Editing a minibinder against a DUF1878 family protein

The target is a DUF1878 family protein from Bacillaceae.

Target sequence: MNEFEKRLDKLEYHQQLILRMIGDTEMQLYYLIIDKNLSRKETEELLNLCDNLNKEIEKQKAEGYVTFNPLLIELKSKLIPSITPGELIQACLKQGVYISLMKELQKSL

Starting binder sequence: SLLKIMIRLQEALIKIYIEIKSIMKQLAAGGLSDEDEAAKEARLDELFDENHTNAVAMAGAILQNKEDDPELMAKLQALKAEMESLLAQ

Modelled complex:
């Protein structure tokens, strides 16, 4: 796929997100994706990472863990450079996704 | 109002998308001089940048909007349907 075709694919993805946002005032994560110019692939990788870590944190909490530093280090190390942990936390908590992970990440800042 | 701003932005996003698709079709068809090809590619760069600026503004306006004017919402829904049709092509 040439450079213009990749840019068109990203443009079409962002437009799809905008259309989903119409009528919803709490779509902070979609705004972050558009603002940071993430592709569909970059977004899927981010969301898969967050989903996996959120599930692992919930599992470890059920097993009695109270700190999760290795998982938080993994998230921070794999986060794309244009997104700060603070921005990710605010977007996810306002949208109501990955809440367990984001609350622990927020404590570690 | 934010609804009027959203309508204007979505209209612009539609126009930009149509022009991008037209230029990419022209480039794919071939037969342009080197000068004409370079001009079309420069125009694409401008359009992609303008699209991203307007997309960020549109998404921001959606997040801030608390208006529920039925007439303006109907116009916005019509623009949504128009864009959905274009994306499905």
């Amino acid at each position: 796929m040439n450079e213009f075709e990749k840019r068109l694919d990203k443009l079409e993805y962002h437009q799809q997100l905008i259309l989903r946002m119409i009528g919803d005032t709490e779509m902070q994560l979609y705004y972050l994706i558009i603002d940071k110019n993430l592709s569909r692939k970059e977004t899927e990788e981010l969301l898969n990472l967050c989903d996996n870590l959120n599930k692992e944190i919930e599992k470890q909490k059920a097993e009695g863990y109270v700190t999760f530093n290795p998982l938080l280090i993994e998230l921070k190390s794999k986060l794309i450079p244009s997104i700060t942990p603070g921005e990710l936390i605010q977007a996810c908590l306002k949208q109501g996704v990955y809440i367990s992970l984001m609350k622990e990440l927020q404590k570690s800042l | 109002s934010l609804l009027k701003i959203m309508i204007r932005l979505q209209e612009a996003l539609i126009k930009i998308y149509i022009e991008i698709k037209s230029i990419m079709k022209q480039l794919a068809a071939g037969g342009l001089s080197d000068e004409d090809e370079a001009a079309k590619e420069a125009r694409l760069d401008e359009l992609f940048d303008e699209n991203h600026t307007n997309a960020v503004a549109m998404a921001g306006a959606i997040l801030q909007n608390k208006e529920d004017d039925p007439e303006l919402m109907a116009k916005l829904q019509a623009l949504k349907a128009e864009m959905e049709s274009l994306l499905a092509q």

Every structure and binding outcome here is a computed prediction, with nothing measured in the laboratory.

1. Is binding to the target preserved, improved or reduced following I5E and M58L? Prediction: Preserved. Binder position 5, in helix 1, has no lasting target contact as either residue. In helix 2, leucine rests against the target's Ile18 as methionine does, a like-for-like hydrophobic swap. The starting binder remains the parent sequence, the best so far and the basis for the next variant.

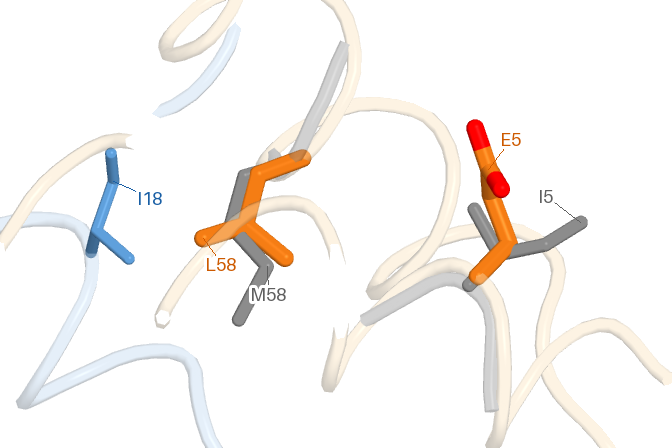
M58L and I5E are shown with target Ile18, with old side chains gray, new ones orange and target residues blue. Here and below, any dashes link polar atoms that lie close in one sampled model; a bond that most other predictions lack is treated as absent in the text.

2. Is the I62L variant affinity-enhancing, affinity-reducing or neutral? Prediction: Neutral. At this helix 2 position, both isoleucine and leucine lie against the target's Met21 and Ile22. Moving the branch point without changing size seems to matter little, and the parent sequence stands.

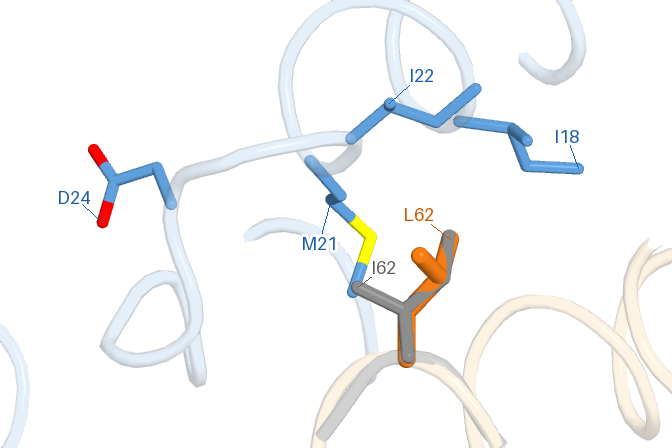
I62L is shown with target Ile18, Met21, Ile22 and Asp24.

3. Does L87F favour or disfavour binding? Prediction: It favours binding. Leu87, in the binder's helix 3, touches the target's Glu12 and Gln15. Phenylalanine keeps those contacts and extends to Gln16, and that added reach may explain the gain. This variant becomes the parent sequence.

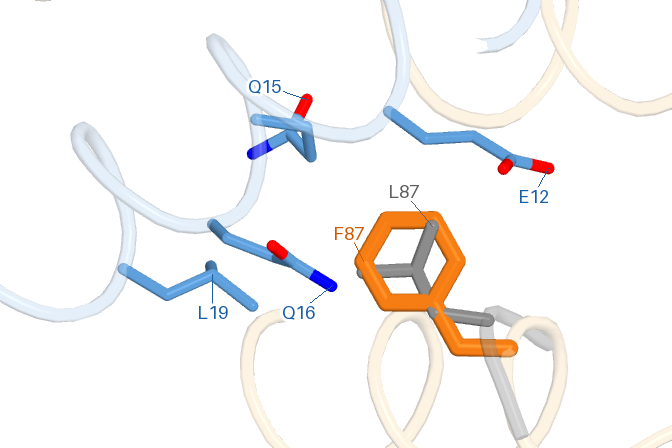
L87F is shown with target Glu12, Gln15, Gln16 and Leu19.

4. True or false: would A59V cost the binder some of its binding? Prediction: True, binding is lost. Ala59, in helix 2, nestles against the target's Met21 and Tyr31. Valine also reaches Ile18, but its branched side chain may crowd a spot that alanine already fills. The edit is dropped.

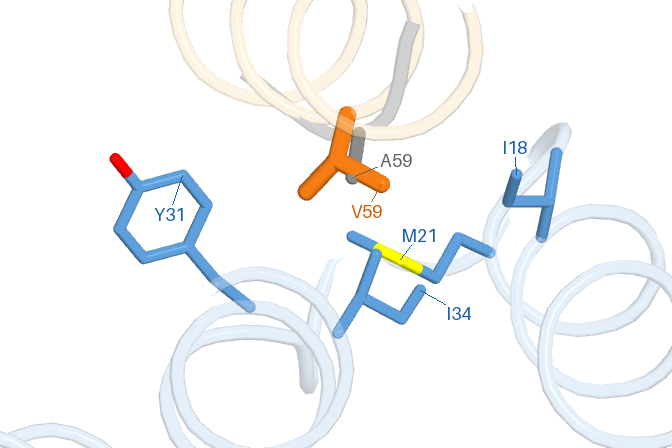
A59V is shown with target Ile18, Met21, Tyr31 and Ile34.

5. Would L13I with A55L strengthen the binder's grip? Prediction: No, it weakens the grip. Position 13, in helix 1, only grazes the target either way. In helix 2, Ala55 brushes target Ile18 and Ile34, whereas leucine presses on Gln15. Binder Ile62 gains contact with Ile18, but binder His52 and Lys80 lose hydrogen bonds to the target backbone, and Leu63 leaves target Met27. The helices may be displaced, though neither edit can be singled out. Both are dropped.

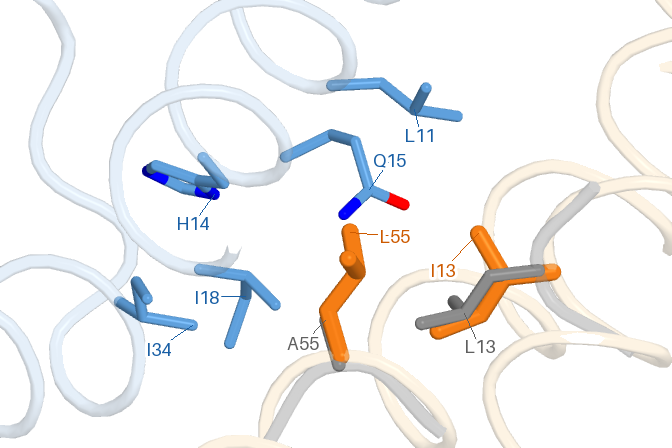
A55L and L13I are shown with target Leu11, His14, Gln15, Ile18 and Ile34.

6. Is binding preserved, improved or reduced following L63S? Prediction: Preserved. Leu63, in helix 2, spreads over the target's Met21, Thr25, Met27, Gln28 and Tyr31. Small, polar serine only skims Thr25, Gln28 and Tyr31, so this packing apparently contributes less than its extent suggests. The parent sequence keeps leucine.

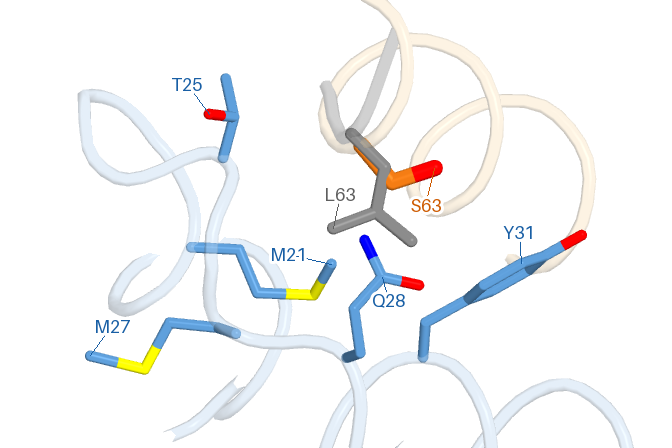
L63S is shown with target Met21, Thr25, Met27, Gln28 and Tyr31.

7. Does L63M class as affinity-enhancing, affinity-reducing or neutral? Prediction: Neutral. Flexible methionine retains the target's Met21, Gln28 and Tyr31 but gives up Thr25 and Met27, while binder Leu76 slips off target Ile22. Position 63 again looks tolerant, and the parent sequence is unchanged.

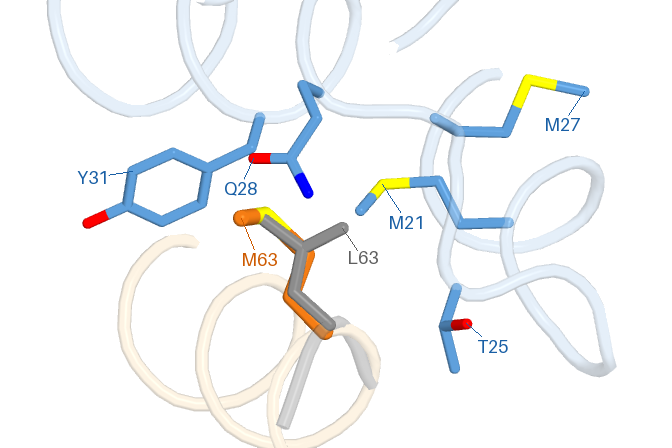
L63M is shown with target Met21, Thr25, Met27, Gln28 and Tyr31.

8. Does A59I favour or disfavour binding? Prediction: It disfavours binding. Isoleucine adds the target's Ile18 and Ile34 to alanine's contacts with Met21 and Tyr31. As with valine, touching more residues probably reflects crowding rather than a better fit. Ala59 stays.

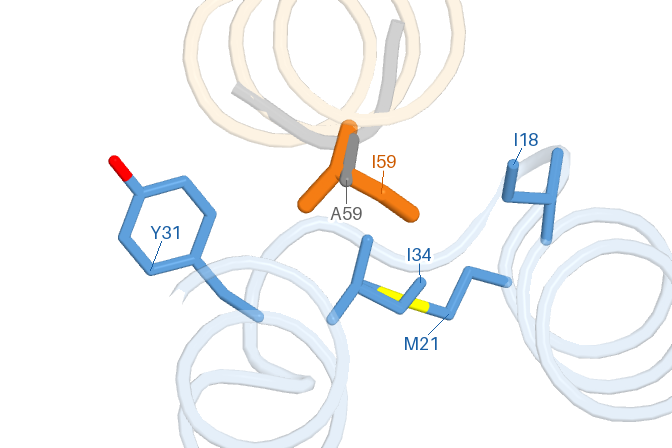
A59I is shown with target Ile18, Met21, Tyr31 and Ile34.

9. True or false: would E41I cost the binder some binding? Prediction: False; binding is retained. Glu41, in helix 2, leans on the target's Phe4, and so does isoleucine. A hydrophobic side chain ought to suit an aromatic neighbour, but this one brings no evident benefit and is not adopted.

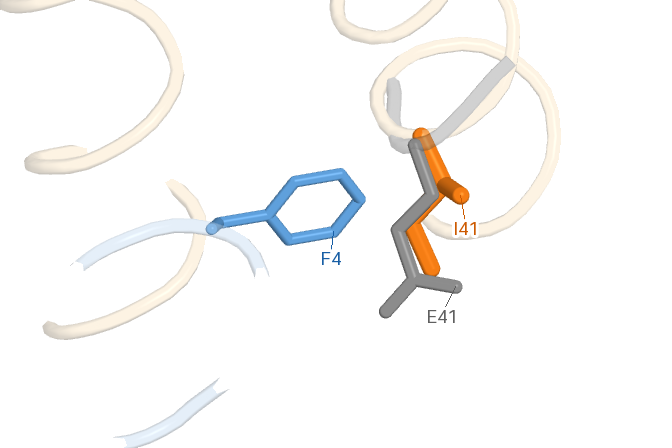
E41I is shown with target Phe4.

10. Would A59N tighten the binder's hold? Prediction: No, it loosens it. Asparagine hydrogen-bonds to the backbone of target Tyr31 and touches Ile34, but abandons Met21. Binder His52 loses its hydrogen bond to the Ile34 backbone, Val56 leaves Ile34, and Leu63 leaves Met21. Extra bulk here seems disruptive whether polar or hydrophobic, so alanine remains.

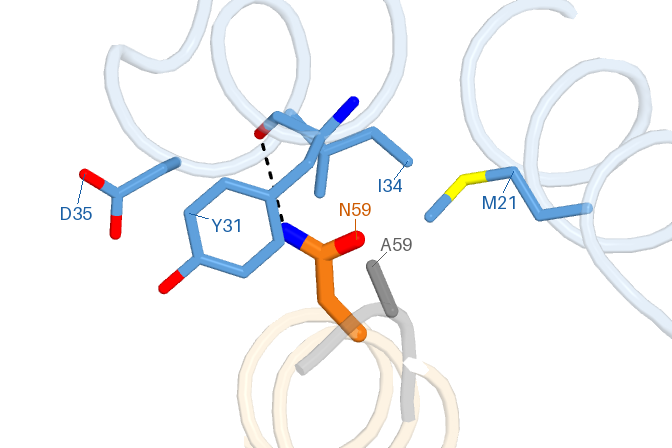
A59N is shown with target Met21, Tyr31, Ile34 and Asp35.

11. Is binding preserved, improved or reduced following A55Y? Prediction: Reduced. Where alanine makes only glancing contact, tyrosine lies along the target's Leu11, His14, Gln15 and Ile18 and hydrogen-bonds to the Leu11 backbone. Binder Tyr17 loses target Leu8. The ring may wedge the partners apart, consistent with the earlier leucine variant. The edit is discarded.

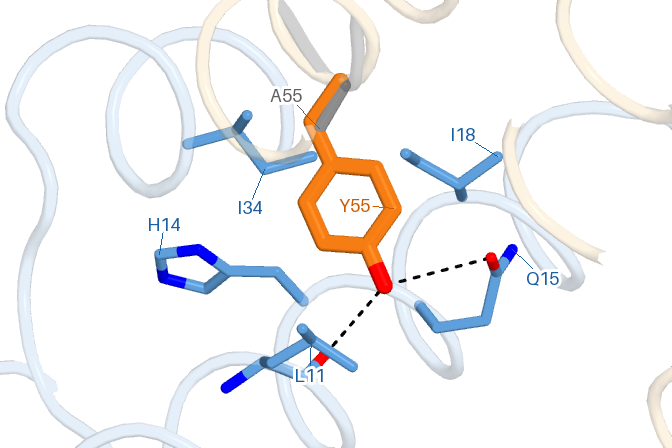
A55Y is shown with target Leu11, His14, Gln15, Ile18 and Ile34.

12. Is the variant with Y17P and D45I affinity-enhancing, affinity-reducing or neutral? Prediction: Affinity-reducing. Tyr17, in helix 1, covers target Leu8, Leu11 and Glu12 and hydrogen-bonds to Glu12; proline, a helix breaker, keeps only Leu11. In helix 2, isoleucine trades Asp45's salt bridge with target Arg7 for contact with Phe4. Binder Lys21 gains a salt bridge to Glu12 and Leu13 a backbone hydrogen bond to Gln15, but binder Gln10 and Lys80 lose hydrogen bonds and Phe87 leaves Glu12. Either edit could be responsible, and neither is kept.

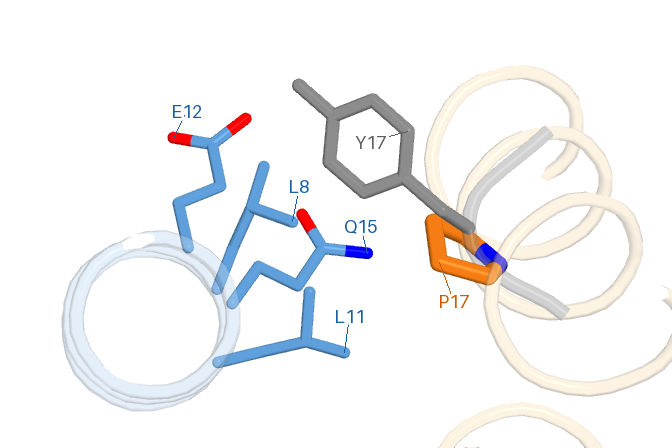
Y17P is shown with target Leu8, Leu11, Glu12 and Gln15.

13. Do E41F and F87D together favour or disfavour binding? Prediction: They favour binding. Phe41 meets the target's Phe4 as glutamate does, now ring against ring. Asp87 gives up phenylalanine's packing and puts a negative charge near target Glu12, while binder Gln10 loses its hydrogen bond to Gln15. The contacts do not readily explain the gain, and neither edit is isolated. Both enter the parent sequence.

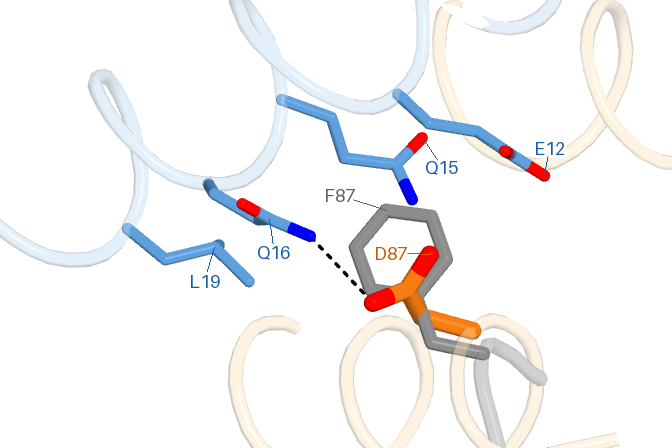
F87D is shown with target Glu12, Gln15, Gln16 and Leu19.

14. True or false: would Q77M with D87L cost some binding? Prediction: True, binding is lost. In helix 3, methionine settles against target Ile22, which Gln77 only brushes. Leu87 replaces the like-charge pairing with packing against Glu12 and Gln15. Binder Gln10 regains its hydrogen bond, while Leu63 loses target Met27. These mostly attractive changes leave the loss unexplained, and the parent sequence stands.

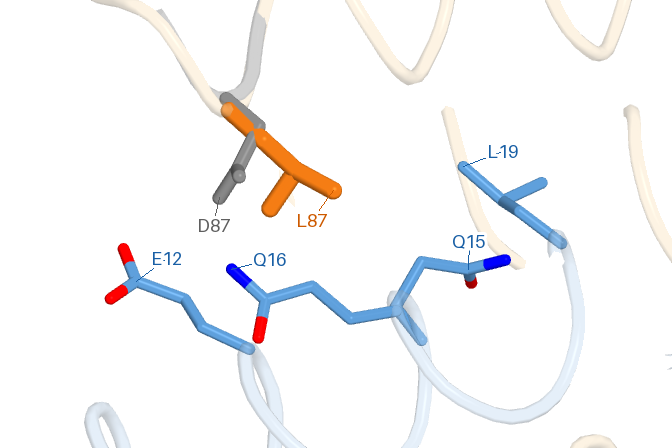
D87L is shown with target Glu12, Gln15, Gln16 and Leu19.

15. Would N51D strengthen the grip? Prediction: No, binding stays roughly where it was. Asn51, in helix 2, touches the target's Leu11, and similarly shaped aspartate does likewise. The added charge appears to be tolerated, but asparagine stays.

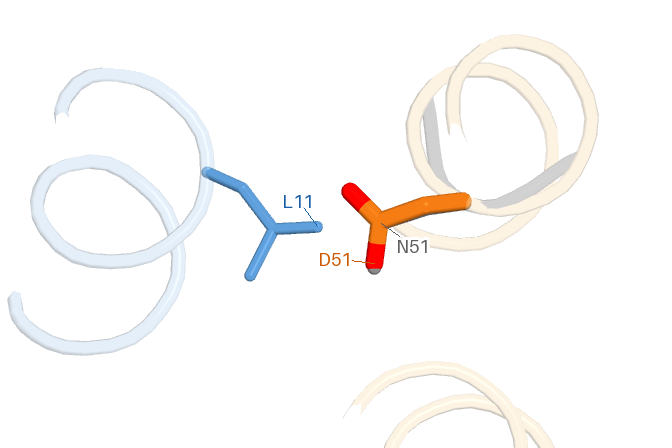
N51D is shown with target Leu11.

16. Is binding preserved, improved or reduced when A59V is made in the current parent sequence? Prediction: Greatly reduced. Valine adds target Ile18 and Ile34 to Met21 and Tyr31, while binder Ile62 loses Ile22 and Leu63 loses Met27. This suggests that the extra bulk pushes the neighbouring turn of helix 2 away. Ala59 is retained.

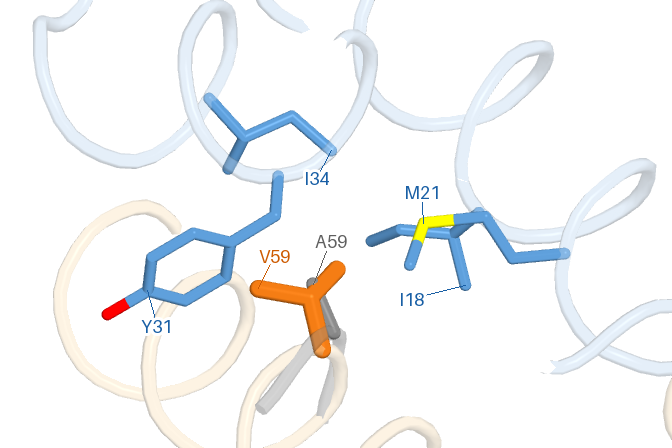
A59V is shown with target Ile18, Met21, Tyr31 and Ile34.

17. Is I62A affinity-enhancing, affinity-reducing or neutral? Prediction: Strongly affinity-enhancing. Alanine keeps the target's Met21 and releases Ile22. Binder Gln10 recovers its hydrogen bond to Gln15, and binder Glu84 comes to rest against Leu19. Removing bulk, which leucine did not do, may let the helices seat more closely. This becomes the parent sequence.

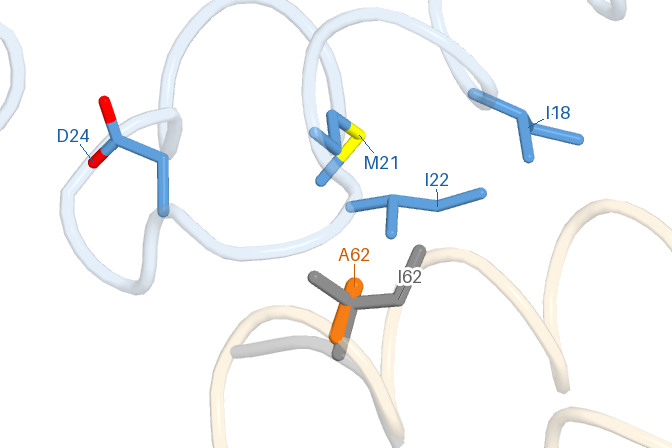
I62A is shown with target Ile18, Met21, Ile22 and Asp24.

18. Do Y17F and Q77E favour or disfavour binding? Prediction: They do neither. Phenylalanine still covers target Leu8, Leu11 and Glu12 without tyrosine's hydrogen bond, suggesting that the ring matters more than the hydroxyl. Glu77, like glutamine, just skims target Ile22, and binder Lys80 loses its hydrogen bond to the Leu19 backbone. Neither edit is kept.

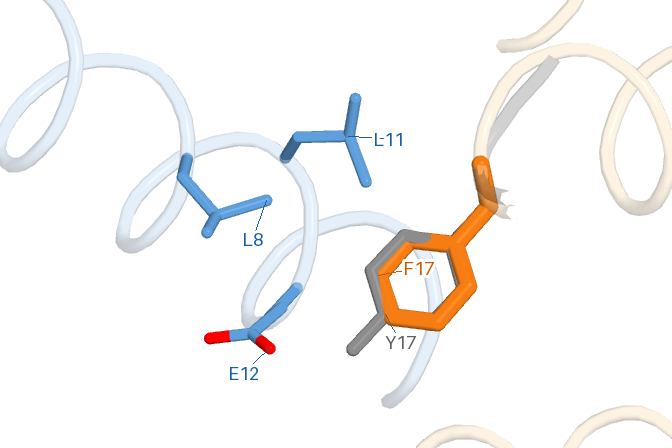
Y17F is shown with target Leu8, Leu11 and Glu12.

19. True or false: would N51L with A62Q cost some binding? Prediction: True, much binding is lost. Leu51 touches target Leu11 as asparagine does. Gln62 reaches beyond Met21 to Ile22 and hydrogen-bonds to the Ile18 backbone. Binder Leu13 gains contact with Gln15, but Gln10 loses its hydrogen bond there, and binder Tyr17 and Lys21 leave Leu11 and Leu8, respectively. Renewed bulk at 62 is a plausible cause, though N51L may contribute. Both are dropped.

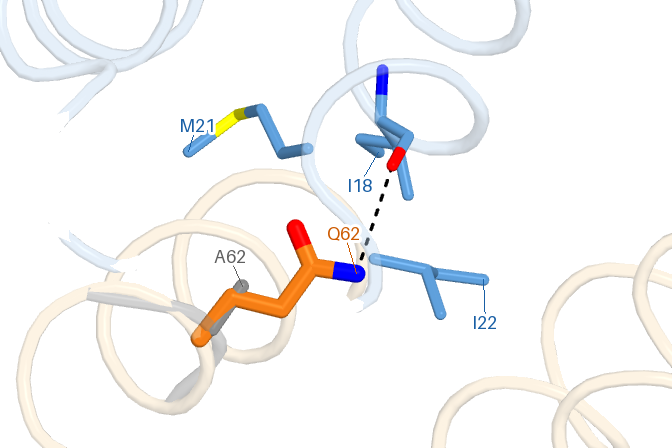
A62Q is shown with target Ile18, Met21 and Ile22.

The best design overall is variant 17, which carries E41F, I62A and L87D. It has a confidently modelled interface and is predicted to bind far better than the starting binder.

Final sequence: SLLKIMIRLQEALIKIYIEIKSIMKQLAAGGLSDEDEAAKFARLDELFDENHTNAVAMAGAALQNKEDDPELMAKLQALKAEMESLDAQ

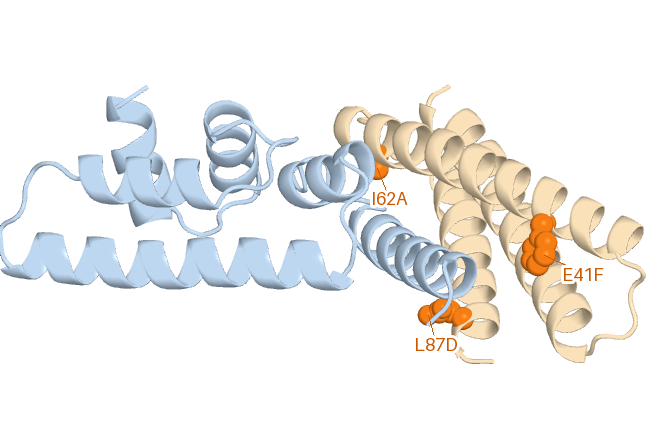
The final complex shows the target in pale blue, the binder in pale orange and side chains that differ from the start as orange spheres.

The predictions favour hydrophobic cover for the target's Phe4, Leu8 and Leu11, supplied by binder Tyr17, Met24, Phe41, Leu44 and Phe48, with phenylalanine an apparent alternative at 17. Around it, binder Asp45 and Asp49 pair with target Arg7, Gln10 hydrogen-bonds to Gln15, and His52 and Lys80 bond to the target backbone. Several of these binder positions are never edited, so their importance is inferred from the structure alone.

Facing the target's Ile18, Met21, Tyr31 and Ile34, the predictions favour small side chains, with alanine at binder positions 55, 59 and 62. Position 63 tolerates varied side chains, and 51 accepts aspartate. Position 87 is less clear: phenylalanine improves on leucine, while aspartate arrives alongside Phe41. Both reach target Gln16, aspartate through a hydrogen bond in the final model. The changes to avoid are added bulk at 55, 59 or 62, even when it makes new contacts, and proline at 17 combined with loss of the Asp45 salt bridge.